# Fitting an antibody to the helical face of a bacterial toxin

The surface this antibody covers is mostly helical. It is rich in arginine and lysine, and includes a patch of leucine, valine and phenylalanine side chains. It belongs to a toxin from Gammaproteobacteria, and the binder is an antibody Fv with a heavy chain (HC) and a light chain (LC). The structures and verdicts here all come from prediction, not measurement.

Target: MSSFGLTRAARADLKSIARLTEARWGVRQRNAYLKEVDRIFHALARNPAMGRACDDILQGYRRLPHGAHVIYYRQIAGQEVMIVRILHGAMDAEAYLDT

Starting design: VH: EVQLVESGGGLVQPGGSLRLSCAASGFTFSKFAMNWVRQAPGKGLEWVGEIRSKAVSYTTHYAESVKGRFTISRDDSKNSLYLQMNSLKTEDTAVYYCARIGSYEEVDGVFTPITGPWGQGTTVTVSS VL: DIVMTQTPLSLSVTPGQPASISCKSSQSLLQFLLENALNWVLQKPGQSPQRLIYEATNRDSGVPDRFSGSGSGTDFTLKISRVEAEDVGVYYCMQLDGNITFGQGTKLEIK

A model of the two together, with the target as the first chain:
Amino acid sequence: MSSFGLTRAARADLKSIARLTEARWGVRQRNAYLKEVDRIFHALARNPAMGRACDDILQGYRRLPHGAHVIYYRQIAGQEVMIVRILHGAMDAEAYLDT
Amino acid sequence: EVQLVESGGGLVQPGGSLRLSCAASGFTFSKFAMNWVRQAPGKGLEWVGEIRSKAVSYTTHYAESVKGRFTISRDDSKNSLYLQMNSLKTEDTAVYYCARIGSYEEVDGVFTPITGPWGQGTTVTVSS
Amino acid sequence: DIVMTQTPLSLSVTPGQPASISCKSSQSLLQFLLENALNWVLQKPGQSPQRLIYEATNRDSGVPDRFSGSGSGTDFTLKISRVEAEDVGVYYCMQLDGNITFGQGTKLEIK
């Protein structure tokens, strides 16, 4: 069974993005963003290879762009995907991921 | 000093029309979706509809009970929200509030929880 | 539309005693395992509504800590640990997951 989880840091990232989305575009846009993220994370669980490997940053990590952000994740044993961070595309990912 | 003030309520016959206004002050009105909520005498709160910000093209949504009869508009240059009510029915009798309902604002990268405001309300009576 | 059902519809409470208000939604309000799109609102006599709790559990600034919100998904509770005279009014739960809808209201009185 394919599944996904979020690290504490990824949950915090998502909360920050959701609050920004609401502040700038309102509650309906925040709701729509969260529904889209839910679809993307389920898609990653079904096909972990859809993002690009980013071993140059940290061994075993993959990334998938979405809008202004990049989803960083890795595959856990079996069929589980762990969402590790959701960072703005302009951020230095190395500074925010375990090295 | 964050305020919303409704006006334009009054007595109107069934089938008639009325236009409500809401004047906003003390916050950047154009950033926020705005809402109308009503309360019939002795009853609970009922959401009427919303109009969203310019950033999302001023899209509107309405409660089923008023869809097709009511129109929400705004004028950001005047910090004003409007409710045009047509084909009024006796069940539209209520106090009408304008309200800002979102929970957060962002200024220079800083997120702050916000609440309200709701206006003091304007009364619409639809009666023969 | 999402139907919100409050119980009880009225409460009469001795000052200093606790109060509890239940709110049930016709579908889950939990947004992506993060937060519930559920607010609690109080309308004091002769006043406009004011928000007490947002995202099911967060107290607004200036709301006393005797108010607490709990629950997730479809079942939510507002508790007042020690009711005071200033707490009288009508309490509404309010969902924001779709077109906004309110519960029927719970009138709180001091006996």

Residues are numbered sequentially along each chain, not by an antibody scheme. Each mutant is compared with the baseline, the best design up to that point.

## 1. LC Leu33 to Ile

Applied to the starting design, LC Leu33 to Ile is predicted to be binding-neutral. In CDR-L1, the leucine makes a backbone hydrogen bond with target Arg11, whereas isoleucine rests against target Leu6 and Arg11. The trade appears even, and leucine stays.

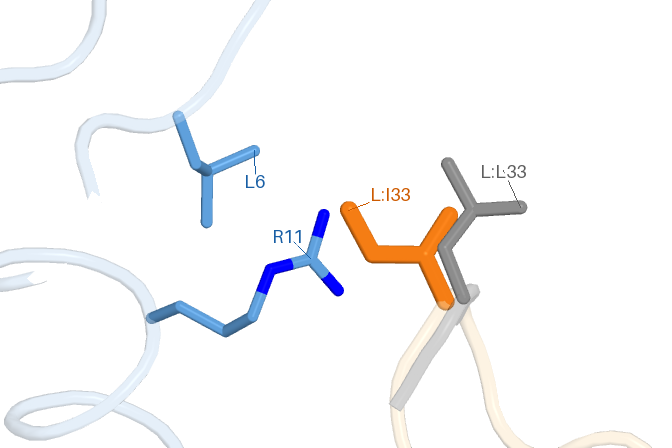
LC Leu33 (gray) to Ile (orange), with target Leu6 and Arg11 in blue. Only one of the repeated predictions is pictured each time, with dashes for its possible hydrogen bonds; the text follows the consensus of the predictions, so the two can differ.

## 2. HC Phe111 to Glu

The HC Phe111 to Glu mutant is modelled as a greatly improved binder. This CDR-H3 phenylalanine lies against target Arg19 and Leu20. Glutamate keeps both contacts and adds a hydrogen bond to target Ser16.

Elsewhere, HC Tyr104 settles against target Ala23, HC Glu106 packs against target Arg24, and LC Glu35 gains a salt bridge to target Arg19. An acid plausibly suits these basic surroundings better than an aromatic ring. This becomes the baseline.

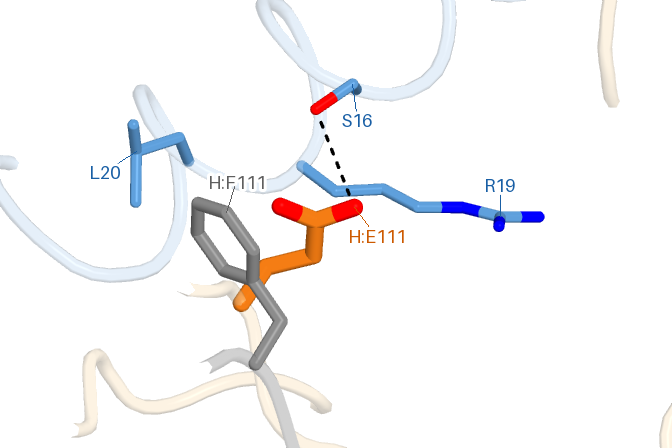
HC Phe111 to Glu, beside target Ser16, Arg19 and Leu20.

## 3. HC Tyr104 to Glu, LC Leu34 to Ile, LC Glu35 to Arg

With these replacements, predicted association deteriorates sharply. In the baseline, HC Tyr104 hydrogen-bonds to target Arg19, LC Leu34 touches target Leu14 and Lys15, and LC Glu35 forms salt bridges with target Arg19 and Arg30. The mutant cannot be placed reliably. Reversing a charge beside those arginines is a likely problem, though its effect is not isolated.

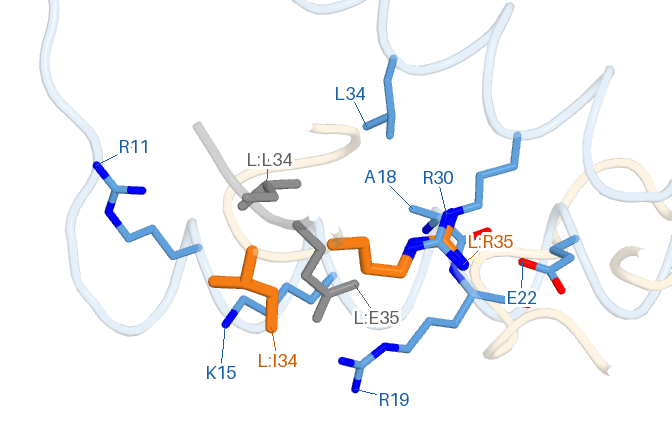
LC Leu34 to Ile and Glu35 to Arg, overlaid on the baseline pose near target Lys15, Arg19 and Arg30.

## 4. HC Glu50 to Arg, LC Asp97 to Glu, LC Gly98 to Glu

This combination strongly disfavors predicted binding. HC Glu50 normally forms a salt bridge with target Arg28, LC Asp97 has a backbone hydrogen bond with target Asn31, and LC Gly98 grazes both target residues. No dependable binding arrangement emerges for the mutant. Arginine facing arginine may repel, and the larger CDR-L3 side chains may add crowding.

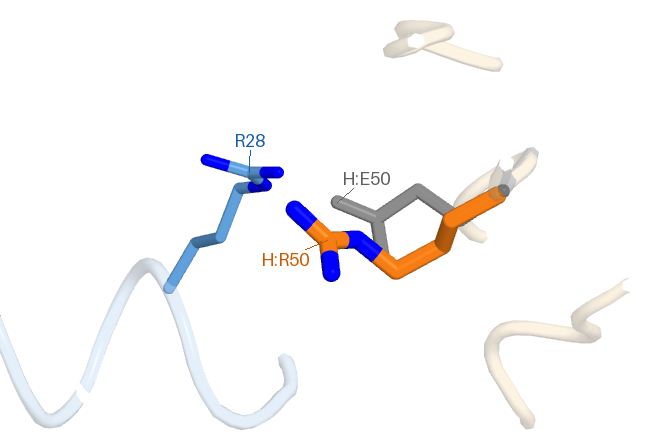
HC Glu50 to Arg, overlaid on the baseline pose beside target Arg28.

## 5. HC Glu106 to Met, HC Val110 to Tyr, LC Leu33 to Gly

This mutant is computed to be a badly compromised binder. HC Met106 still touches target Leu20 but loses glutamate's salt bridge to target Arg24. HC Val110 only brushes that leucine, and tyrosine finds no stable partner. LC Gly33 keeps the backbone bond to target Arg11, while HC Glu111 lets go of target Ser16. The missing polar contacts are plausible causes.

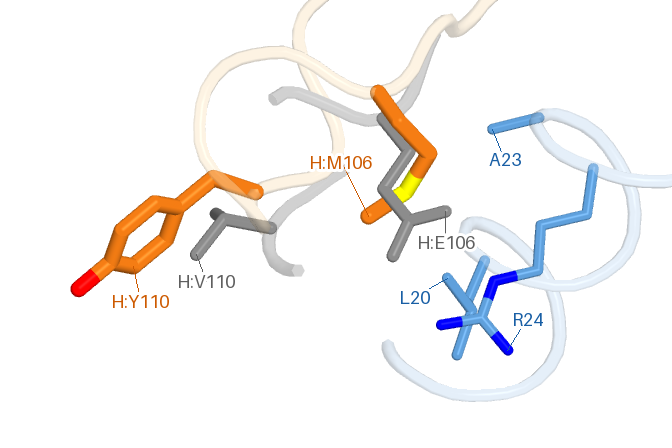
HC Glu106 to Met and Val110 to Tyr, with target Leu20, Ala23 and Arg24.

## 6. HC Glu106 to Asp

With HC Glu106 to Asp alone, modelled association falls off steeply. Glutamate lies along target Leu20 and pairs with target Arg24; with aspartate, the binder's placement becomes uncertain. Aspartate has the same charge but is one methylene shorter, so reach probably matters here.

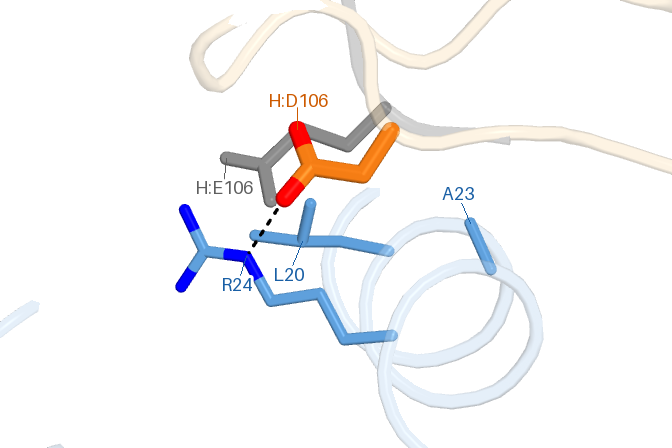
HC Glu106 to Asp, near target Leu20, Ala23 and Arg24.

## 7. HC Gly102 to Lys

Applied to the baseline, HC Gly102 to Lys is predicted to disfavor binding heavily. The glycine makes only glancing contact with target Glu22 and Val27. Lysine forms a salt bridge with that glutamate, but the binder now sits differently. The original arrangement may have no room for a long side chain at this point in CDR-H3.

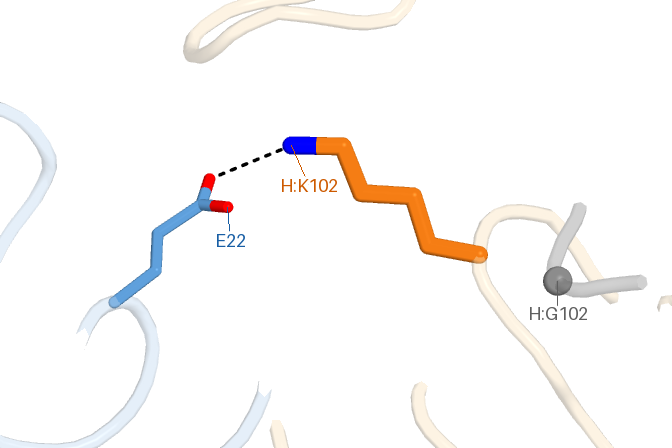
HC Gly102 to Lys beside target Glu22, with the baseline overlaid on the mutant's pose.

## 8. HC Lys31 to Ser, HC Val56 to Ala, LC Phe32 to Ile

In prediction, this mutant behaves as a weaker binder. HC position 31 skims target Ala23 either way. HC Ala56 gives up most of valine's contact with target Trp25, and HC Glu50 loses its packing against target Arg28. LC Ile32 remains on the hydrophobic patch, trading target Phe4 for target Leu34. Looser packing may explain the decline, but no single replacement can be blamed.

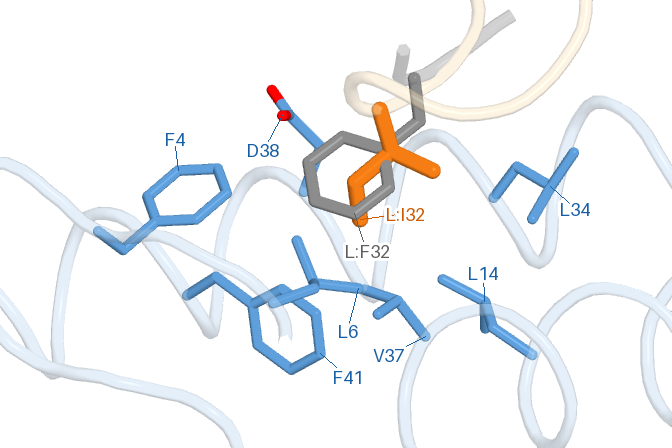
LC Phe32 to Ile, among target Phe4, Leu14, Leu34, Val37 and Phe41.

## 9. HC Glu111 to Ile, LC Glu35 to Phe, LC Leu96 to Asn

With this set, computed association seems to hold. HC Ile111 retains only target Leu20. LC Phe35 exchanges glutamate's salt bridges for packing across target Lys15, Ala18 and Arg30. LC Asn96 still meets target Val27 but drops the backbone bond to target Asn31. New packing may offset the lost polar bonds, so these acids are not indispensable in every setting. The baseline is unchanged.

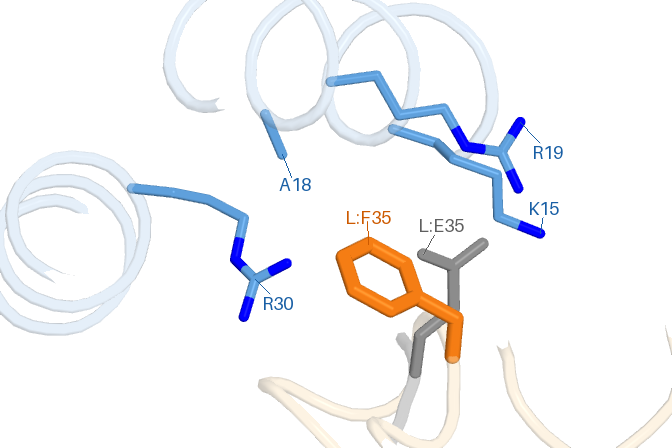
LC Glu35 to Phe, with target Lys15, Ala18, Arg19 and Arg30.

## 10. HC Ser103 to Val

HC Ser103 to Val strongly disfavors modelled binding. Serine makes a backbone hydrogen bond with target Glu22, which valine scarcely reaches, and neighboring HC Tyr104 loses target Ala23. Valine branches close to the backbone and may distort this stretch of CDR-H3.

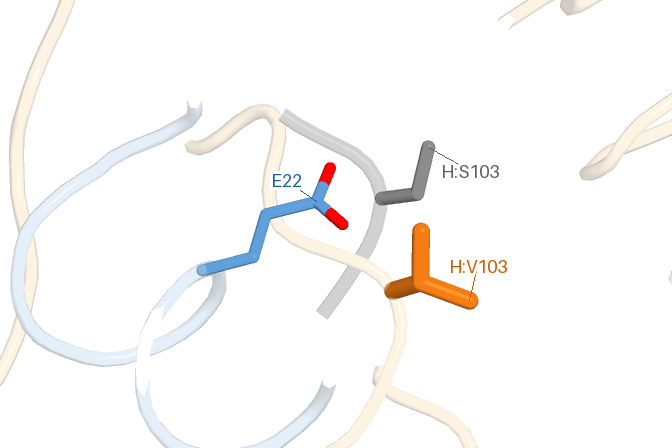
HC Ser103 to Val, next to target Glu22.

## 11. HC Arg52 to His, HC Ser103 to Tyr, LC Phe32 to Tyr

This mutant is predicted to be a much poorer binder. HC Arg52 leans on target Arg28 and hydrogen-bonds to target Gln29, while histidine hardly engages. HC Tyr103 preserves the backbone bond to target Glu22.

LC Tyr32 touches only target Leu34, abandoning phenylalanine's contacts with target Phe4, Leu14, Val37, Asp38 and Phe41. Burying a hydroxyl there may be costly, although the HC replacements could contribute too.

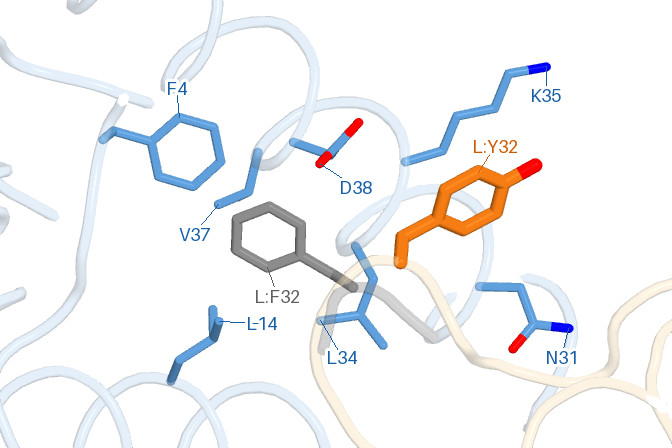
LC Phe32 to Tyr, with target Phe4, Leu14, Leu34, Val37 and Asp38.

## 12. LC Phe32 to Ile, LC Leu33 to Asp, LC Leu34 to Asp

With these CDR-L1 replacements, predicted association improves. LC Ile32 covers the hydrophobic patch, swapping target Val37 for target Leu34. LC Asp33 gives up the backbone bond to target Arg11, packs against target Leu14, Lys15 and Leu34, and forms a salt bridge with target Arg30.

LC position 34 shifts from target Leu14 and Lys15 to target Arg11. Elsewhere, LC Asp97 trades its backbone bond with target Asn31 for a salt bridge to target Lys35. A more acidic loop plausibly complements this basic face, but the credit belongs to the group. All three replacements enter the baseline.

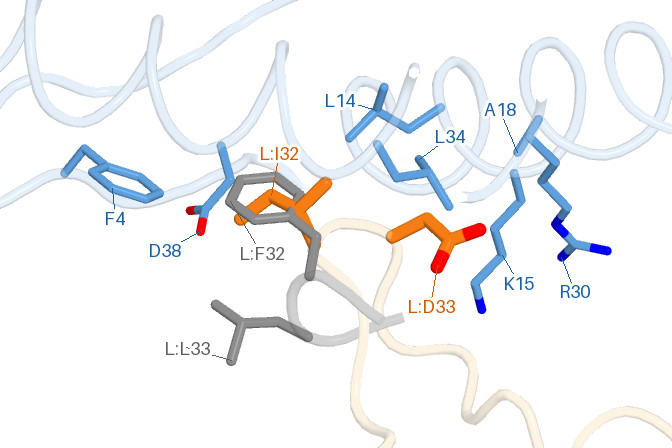
LC Phe32 to Ile and Leu33 to Asp, with target Phe4, Leu14, Lys15, Arg30 and Leu34.

## 13. LC Asp97 to Asn

Applied to the new baseline, LC Asp97 to Asn is expected to be binding-neutral. The amide loses the salt bridge to target Lys35 and only grazes that residue and target Asn31. The bridge apparently adds little, and the replacement is not carried forward.

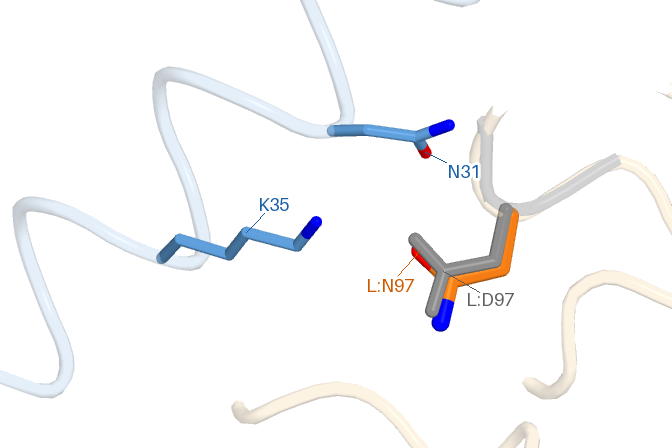
LC Asp97 to Asn, near target Asn31 and Lys35.

## 14. HC Tyr104 to Ala

The HC Tyr104 to Ala mutant is modelled as a severely compromised binder. Tyrosine hydrogen-bonds to target Arg19 and packs against it and target Ala23. Alanine lacks both ring and hydroxyl, and the complex has no trustworthy geometry. This suggests an anchoring role, consistent with mutant 3.

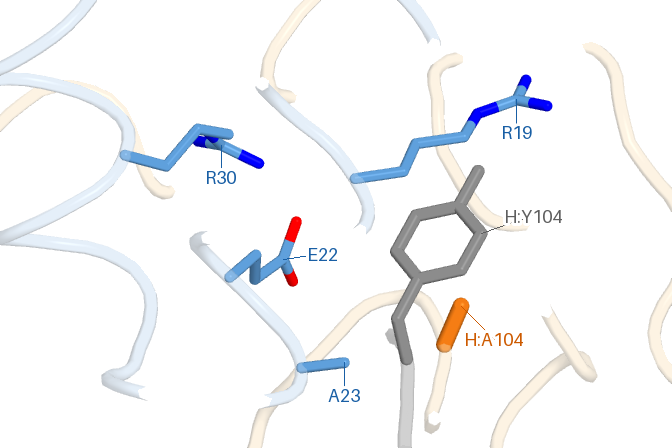
HC Tyr104 to Ala, with target Arg19, Glu22, Ala23 and Arg30.

## 15. LC Asn99 to Asp

With LC Asn99 to Asp, predicted association stays about level. A hydrogen bond to target Arg28 becomes a salt bridge, while LC Asp97 leaves target Lys35 and regains its backbone bond to target Asn31. These shifts may cancel, and asparagine stays.

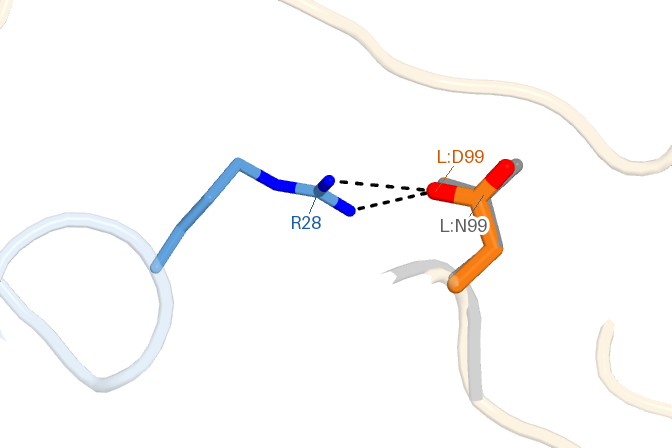
LC Asn99 to Asp, beside target Arg28.

## What this target wants

The best design overall is mutant 12, which combines HC Phe111 to Glu with LC Phe32 to Ile, Leu33 to Asp and Leu34 to Asp. It is predicted to bind far better than the start, with a confidently modelled interface.

Final design: VH: EVQLVESGGGLVQPGGSLRLSCAASGFTFSKFAMNWVRQAPGKGLEWVGEIRSKAVSYTTHYAESVKGRFTISRDDSKNSLYLQMNSLKTEDTAVYYCARIGSYEEVDGVETPITGPWGQGTTVTVSS VL: DIVMTQTPLSLSVTPGQPASISCKSSQSLLQIDDENALNWVLQKPGQSPQRLIYEATNRDSGVPDRFSGSGSGTDFTLKISRVEAEDVGVYYCMQLDGNITFGQGTKLEIK

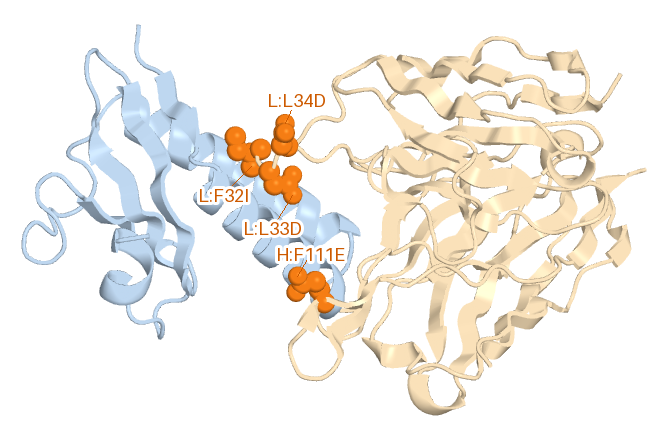
The final complex, with the target pale blue, the binder pale orange and side chains that differ from the start as orange spheres.

The predictions favor a precisely fitted CDR-H3: HC Tyr104 against target Arg19, HC Glu106 reaching target Arg24, and small residues at HC 102 and 103. At HC 111, glutamate outranks phenylalanine, though isoleucine is tolerated in one combination.

In CDR-L1, they favor a nonpolar LC 32 on the hydrophobic patch, followed by two aspartates. Keeping HC Glu50, Arg52 and Val56 around target Trp25, Arg28 and Gln29 also looks favorable. Both conclusions rest on grouped replacements. LC 97 and 99 each accept aspartate or asparagine.

The changes to avoid, by these predictions, are shortening HC Tyr104 or Glu106, enlarging HC Gly102 or Ser103, and probably turning acids that face the toxin's arginines into positive charges. Acidic side chains seem to suit this surface where their length and position fit, but an extra salt bridge alone does not ensure better predicted binding.